Nanobody mutations at an acidic site on the S-Ena endospore appendage

A glutamate in a loop, just past a tyrosine and a histidine, was the landmark of this site on the S-Ena type endospore appendage from Bacillaceae. Several side chains of the starting nanobody converged on it. Nothing here was measured: the structures and the binding outcomes all came from computation.

Target sequence: MSKKKHKKHKKHKKHKSDVSTINKNCGNICGNLQLDNQVPKLDIWEIYHEKDATVFVSVYNSPTSTDSIKVQAFRKDGSSLFFNVPPGNTSSGTVDYAELIRVSRVNQGTIEGRFCLDINFQTNKD

Starting nanobody: QVQLVESGGGLVQPGRSLRLSCAASGYISDYFRAAWYRQAPGKQRELVASIYRDGSTYYADSVKGRFTISRDNGKNTVYLQMNSLKPEDTAVYYCNVRPPSYWGQGTQVTVSS

Co-folded model of the target and the binder:
């Protein structure tokens, strides 16, 4: 009852892995953005299965850019949302049931930037 | 803008096969996902099968092993091969692509003696 139980509980505290049962983080993806007339938009993430995903998206727009970045997230139900990131700024959002993240220019300028995504798929729970 | 036109539906006996086609007026390859849905009378529309830009597929449990989704980007068409048809497969079948989401008008499939 004793020391085995207490040591087991302390070990089990570390034994709880975020990987196995409740919340598997299947991807942390970061990359550069360069948008111009040759590449006016980019699909930076697409889901290729019917499982549900929640995506945290962060987009940085360099102060050297001449345009805002439009960040568009498409959901499984066909709805979408977007936000703009002006030069010199970072904006972030969380999107449930996400299936595609797209970045594009708002106008016809040039973009230097970065993105990061934290992607969580439903496991064992749906 | 894209328009989707389904064809290949009809009346068939149980155990037979049908092949549905969905012809697109725009480039199917521009959409990361194409899918077939169906709606039986009095029921909600349900996803039957989907195919993604990378070729990955999904099937509802009720059709797995009997139905096959495919696409031909050269012909700008998505297919649903339906084998071993059952009366429970009776429904209007709709083609869908996204994003953005576009739907066809549907084609009736009836499986009965």
């Amino acid at each position: 009852m004793s020391k085995k139980k207490h040591k087991k509980h302390k070990k089990h505290k570390k034994h709880k892995s975020d990987v196995s049962t409740i919340n598997k983080n299947c991807g942390n993806i970061c990359g550069n953005l360069q948008l111009d007339n040759q590449v006016p938009k980019l699909d930076i993430w697409e889901i290729y299965h019917e499982k549900d995903a929640t995506v945290f998206v962060s987009v940085y727009n360099s102060p050297t850019s001449t345009d805002s970045i439009k960040v568009q997230a498409f959901r499984k139900d066909g709805s979408s949302l977007f936000f703009n990131v002006p030069p010199g700024n970072t904006s972030s959002g969380t999107v449930d049931y996400a299936e595609l993240i797209r970045v594009s220019r708002v106008n016809q300028g040039t973009i230097e930037g970065r993105f990061c995504l934290d992607i969580n798929f439903q496991t064992n729970k749906d | 803008q894209v328009q989707l036109v389904e064809s290949g539906g009809g009346l068939v006996q149980p155990g037979r096969s049908l092949r549905l086609s969905c012809a697109a007026s725009g480039y199917i390859s521009d959409y990361f996902r194409a899918a077939w849905y169906r709606q039986a009378p009095g029921k909600q529309r349900e996803l039957v099968a989907s195919i993604y830009r990378d070729g990955s597929t999904y099937y509802a449990d009720s059709v797995k092993g009997r139905f096959t989704i495919s696409r031909d980007n050269g012909k700008n068409t998505v297919y649903l091969q339906m084998n071993s048809l059952k009366p429970e497969d009776t429904a209007v079948y709709y083609c869908n692509v996204r994003p953005p989401s576009y739907w066809g008008q549907g084609t009736q499939v009836t499986v009965s003696s």

Numbering runs sequentially along each chain, without an antibody scheme. The landmark was the target's Glu50, which formed a salt bridge with the nanobody's Arg33, took hydrogen bonds from its Ser50 and Tyr52, and lay against its Leu47 and Tyr58. The target's strands supplied more acids, Asp43, Glu46 and Glu99, along with the hydrophobic Ile47, Phe74 and Leu100. Each design was a mutation of the parent sequence, meaning the best one up to that point, and was compared with it.

1. Arg98Glu, in CDR3, was predicted to be harmful. The arginine had rested against the target's Lys76 and Glu99 and formed a salt bridge with the latter. The mutant could not be placed on the target with confidence, so its contacts are unknown, but replacing a cation with an acid beside Glu99 presumably turned attraction into repulsion. Arg98 stayed.

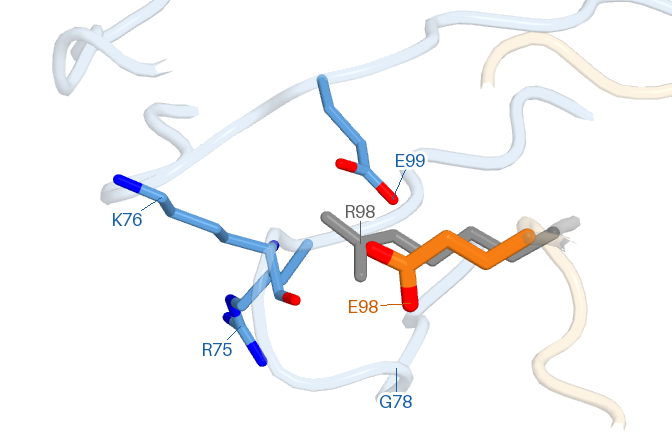
Arg98Glu laid onto the parent's pose near target Lys76 and Glu99, with the old side chain gray, the new one orange and the target's residues blue. Here and below, any dashes link polar atoms that lie close in one sampled model; the text goes by what most predictions agree on, which may be fewer bonds.

2. Asp54Ser, in CDR2, left the modelled interface about as good as before. Serine leaned on the target's Tyr48 as the aspartate had, and the nanobody's Ser56 also came to rest against that ring. Removing a negative charge might seem attractive on so acidic a surface, but this small neutral replacement brought no clear benefit and was not kept.

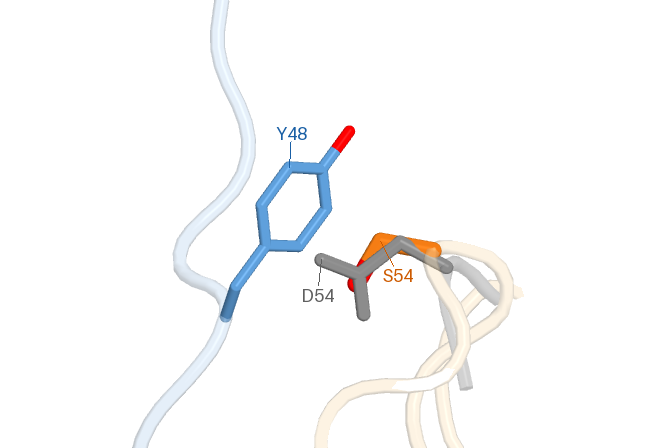
Asp54Ser beside the target's Tyr48.

3. With Asp54Asn, the modelled interface improved. Asparagine kept the contact with the target's Tyr48, while the nanobody's Tyr52 stopped packing on target Ile47 and its Arg98 lay less snugly against target Glu99. Those contacts do not explain the gain. Since serine had also removed the charge, the advantage may have come from being neutral while keeping the aspartate's shape. This design became the parent sequence.

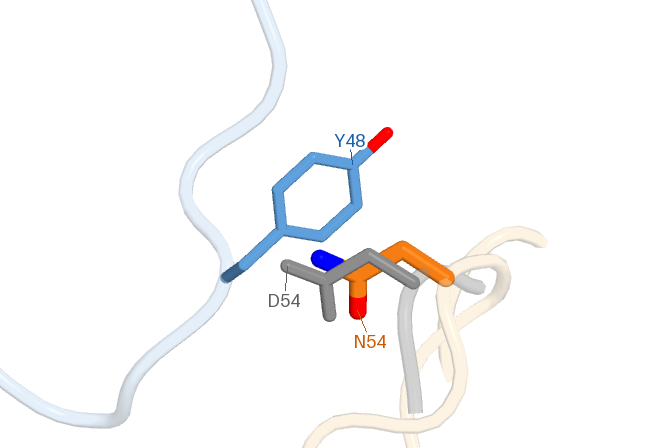
Asp54Asn next to Tyr48 of the target.

4. Ser56Asn, also in CDR2, was predicted to be harmless, though no real help. In the parent the serine only grazed the target's Tyr48, whereas the longer asparagine hydrogen-bonded to that residue's backbone. A bond at the edge of an interface often does little more than replace one to water, which may be why this one earned nothing. Serine was retained.

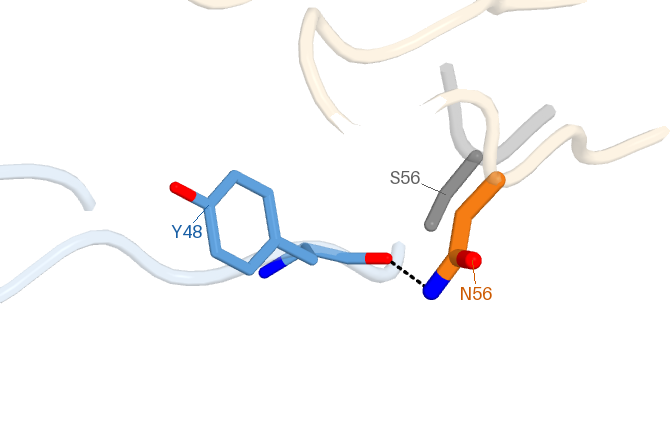
Ser56Asn with the target's Tyr48.

5. Tyr52Gln made the modelled interface deteriorate. This CDR2 tyrosine had lain across the target's Tyr48 and His49, hydrogen-bonding to the His49 backbone and to Glu50. Glutamine managed only a hydrogen bond to the backbone of target Ile47. The nanobody's Leu47 and Ser50 also lost hold of Glu50, and its Arg98 left target Lys76, although Arg33 gained a salt bridge to target Glu99. A flexible amide seemed a poor substitute for a broad ring against this loop, and the tyrosine stayed.

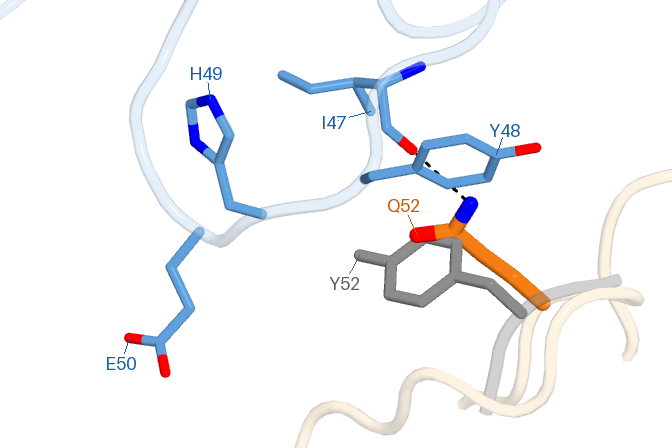
Tyr52Gln against the target's Ile47, Tyr48, His49 and Glu50.

6. Arg33Glu, in CDR1, was predicted to be severely harmful. The arginine had been the salt-bridge partner of the target's Glu50, and with the charge reversed no reliable pose emerged. The likely cause was a carboxylate facing both Glu50 and the nearby target Glu99. The mutation was discarded.

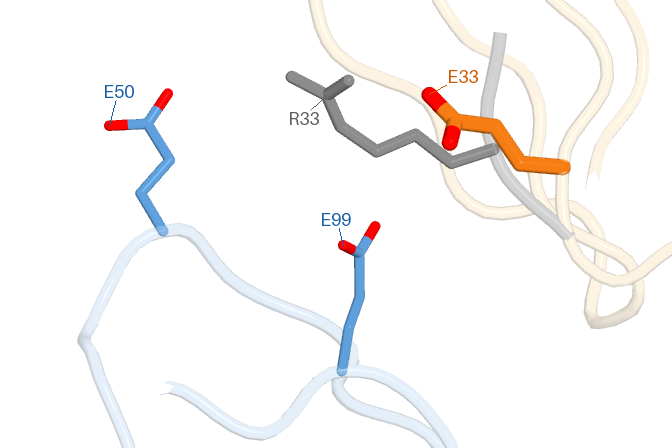
Arg33Glu near the target's Glu50 and Glu99.

7. For Arg53Gly, in CDR2, the prediction was a harmful change. Arginine had formed salt bridges to the target's Asp43 and Glu46, at the price of sitting close to the target's own Arg102. Glycine gave no trustworthy pose. The pairing with the acids was probably worth more than any relief from the like charge, though glycine could also have loosened the loop. The parent sequence stood.

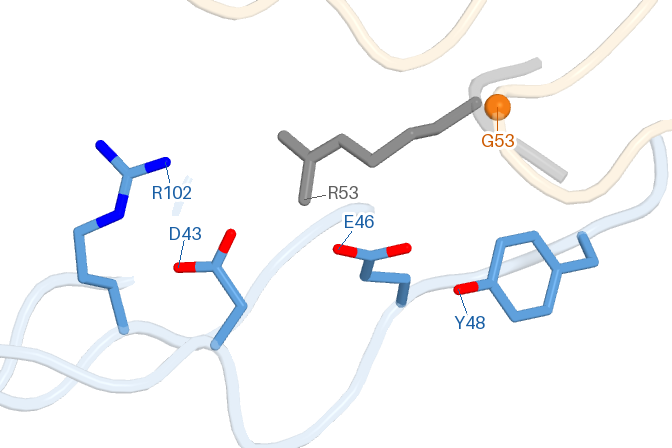
Arg53Gly with target Asp43, Glu46, Tyr48 and Arg102.

8. Arg33Lys was predicted to be helpful. Where arginine had paired with the target's Glu50 alone, lysine formed salt bridges to both Glu50 and Glu99. The nanobody's Tyr52 now packed on Glu50 and its Arg53 on target Glu46, while its Arg98 gave up packing on target Lys76. The compact ammonium group apparently fitted between the acids better than the flat guanidinium had. Lys33 was carried forward alongside Asn54.

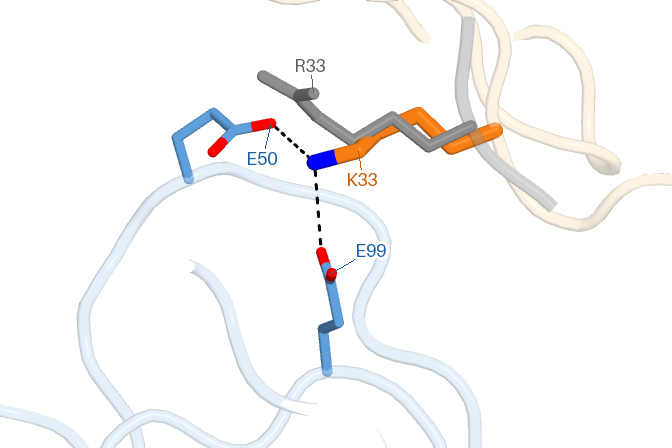
Arg33Lys with Glu50 and Glu99 of the target.

9. After Tyr52Leu, the modelled interface deteriorated. Tyrosine had covered the target's Tyr48, His49 and Glu50 and made hydrogen bonds there, but leucine merely brushed target Ile47 and Tyr48. The damage spread: the nanobody's Lys33 and Leu47 lost their contacts with Glu50, and its Phe32 came off target Ile47. Hydrophobicity alone did not appear to be enough, and the ring may have helped seat the loop for its neighbours. Tyr52 remained.

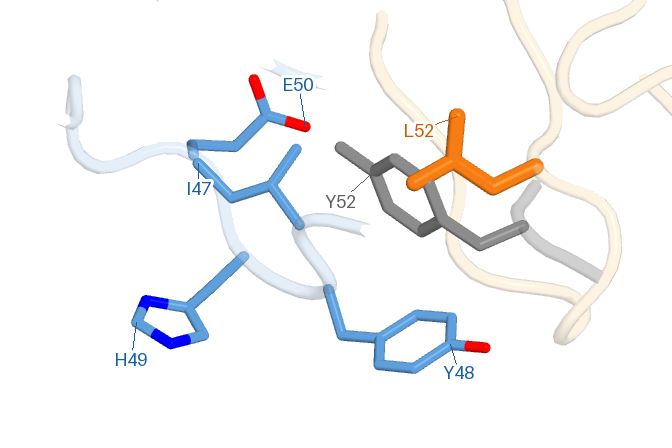
Tyr52Leu beside the target segment from Ile47 to Glu50.

10. Pro99Ser, in CDR3, improved the modelled interface. Serine sat against the target's Phe74 and Leu100 just as proline had, and the only other change was that the nanobody's Phe32 lost a contact with target Tyr48. The contacts therefore offer no explanation. Freeing the backbone from the proline ring might have let CDR3 settle more comfortably, but that is conjecture. Ser99 joined Lys33 and Asn54 in the parent sequence.

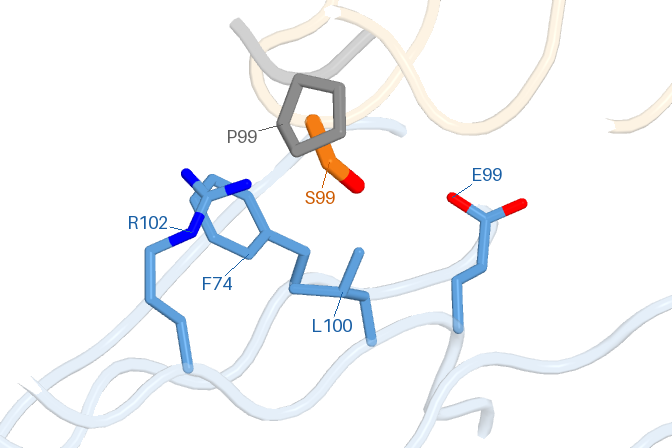
Pro99Ser near target Phe74, Glu99, Leu100 and Arg102.

11. Lys33Arg, which restored the original CDR1 residue, was predicted to be very harmful. Arginine kept the salt bridge to the target's Glu50 but lost the one to Glu99. The nanobody's Arg98 gained packing on Glu99 and its Arg53 drew away from target Arg102, evidently without making up the loss. This supported the idea that lysine's value lay in serving both acids at once, and lysine was kept.

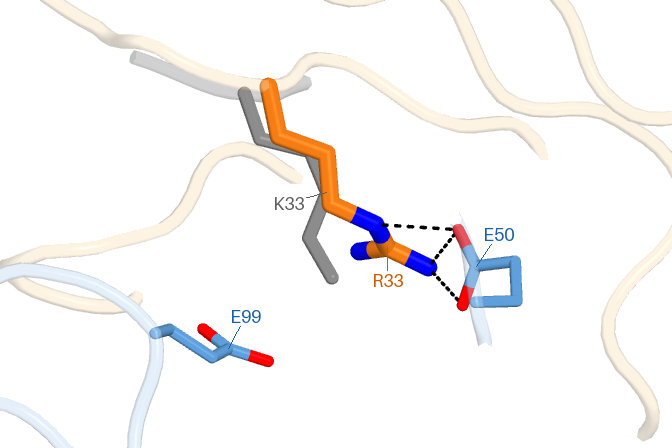
Lys33Arg with the target's Glu50 and Glu99.

12. Ser99Thr caused the modelled interface to deteriorate. Threonine still touched the target's Phe74 but no longer reached Leu100, and the nanobody's Arg53 again moved away from target Arg102. Branching close to the backbone may have shifted the residue off part of its hydrophobic footing. Ser99 stayed.

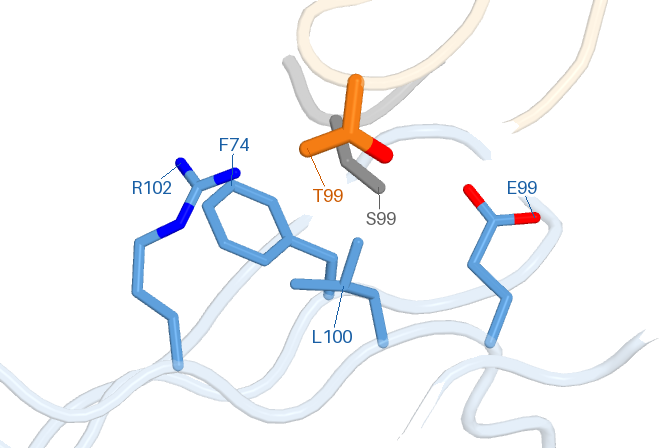
Ser99Thr alongside the target's Phe74 and Leu100.

13. Arg98Asn was predicted to be harmful. In this parent the arginine hydrogen-bonded to the backbone of the target's Lys76 and formed a salt bridge with its Glu99. Asparagine made only glancing contact with target Gly78 and Glu99, and the nanobody's Phe32 slipped off target Ile47. Taken with the glutamate result, this suggested that the position needed reach and positive charge, so that simply avoiding an acid was insufficient. Arginine was retained.

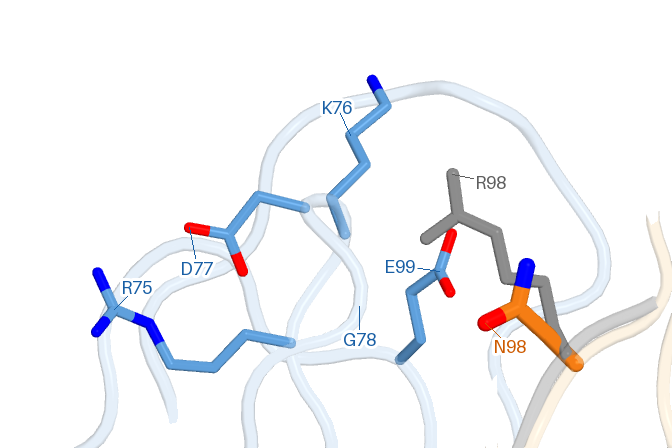
Arg98Asn near target Lys76, Gly78 and Glu99.

14. Under Tyr58Leu, in CDR2, the modelled interface deteriorated sharply. The tyrosine had only packed against the target's Glu50, and leucine touched both Glu50 and His49, which by itself looks like no loss. However, the nanobody's Ser50 lost its hydrogen bond to Glu50, and its Tyr52 stopped packing on His49. The flat ring may have buttressed the arrangement around the glutamate in a way a branched side chain could not. The mutation was dropped.

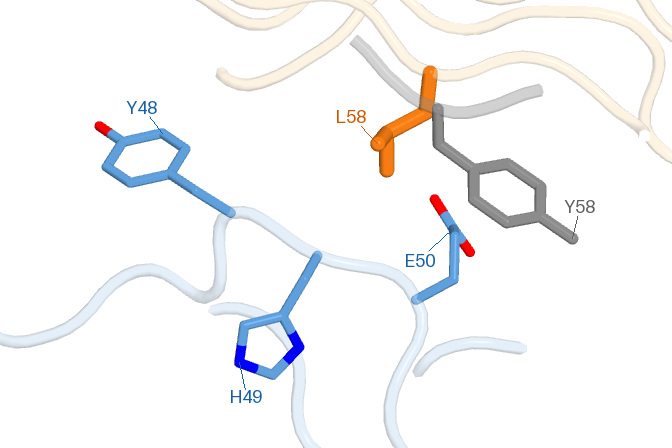
Tyr58Leu beside the target's Tyr48, His49 and Glu50.

15. Ser99Trp was predicted to be harmless, with no clear gain. Tryptophan kept the contacts with the target's Phe74 and Leu100, extended to its Gly78, hydrogen-bonded to its Glu99 and made a backbone hydrogen bond with its Arg102. Meanwhile the nanobody's Phe32 lost target Leu100, and its Arg53 moved away from Arg102. There was evidently room for a large ring, but what it added may have been offset by the disturbance to Phe32. The parent sequence kept serine.

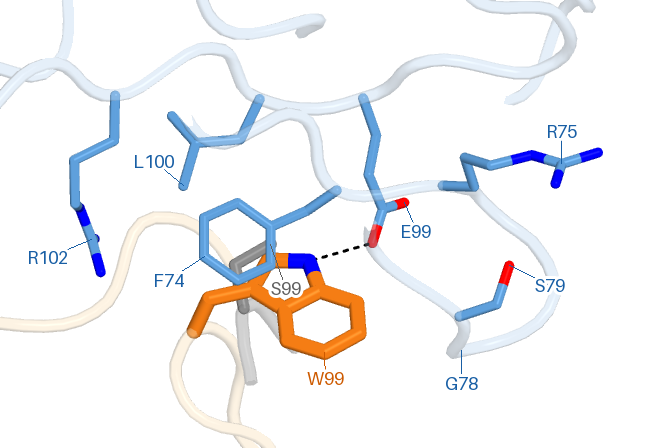
Ser99Trp among target Phe74, Gly78, Glu99, Leu100 and Arg102.

16. Tyr52Phe left the modelled interface essentially level with the parent's. Phenylalanine preserved the packing along the target's Ile47, Tyr48, His49 and Glu50, while giving up the hydrogen bonds to the loop backbone and the Glu50 side chain. Set beside glutamine and leucine, this implied that the aromatic ring mattered more than the hydroxyl. With nothing gained, tyrosine stayed.

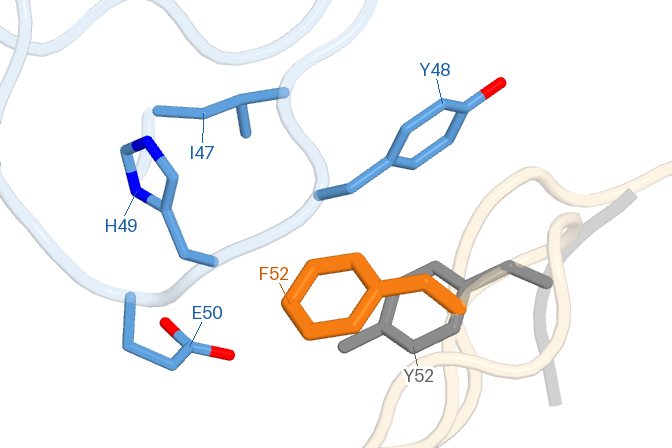
Tyr52Phe along the target's Ile47, Tyr48, His49 and Glu50.

The best sequence was that of design 10, Arg33Lys/Asp54Asn/Pro99Ser relative to the start. It was predicted to be far better than the starting nanobody, and its interface was modelled with confidence.

Final nanobody: QVQLVESGGGLVQPGRSLRLSCAASGYISDYFKAAWYRQAPGKQRELVASIYRNGSTYYADSVKGRFTISRDNGKNTVYLQMNSLKPEDTAVYYCNVRSPSYWGQGTQVTVSS

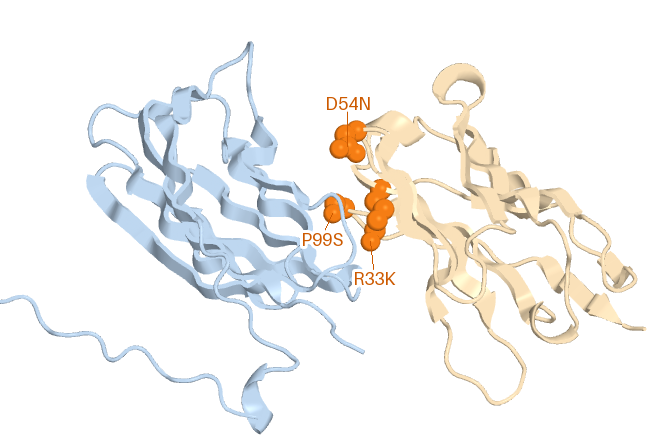
The final complex, with the target pale blue, the nanobody pale orange and the side chains of Arg33Lys/Asp54Asn/Pro99Ser as orange spheres.

Against this target, the predictions favored well-placed positive charges supported by aromatic rings. Nanobody position 33 did best as lysine, bridging the target's Glu50 and Glu99. Position 53 favored arginine, facing target Asp43 and Glu46, as did position 98, facing target Glu99 and the Lys76 backbone. The target's loop from Tyr48 to Glu50 called for tyrosine or phenylalanine at nanobody position 52 and for tyrosine over leucine at 58. Asparagine was preferred at 54 and serine at 99, where tryptophan was also tolerated, though the reasons were less clear. The nanobody's Phe32, Leu47 and Ser50 also sat in the interface but were never varied.

The predictions argued against acids at nanobody positions 33 and 98, arginine in place of Lys33, short neutral residues at 53 or 98, threonine at 99, and loss of the ring at 52 or 58. Extra contacts, such as those from Asn56 or Trp99, did not in themselves improve predicted binding.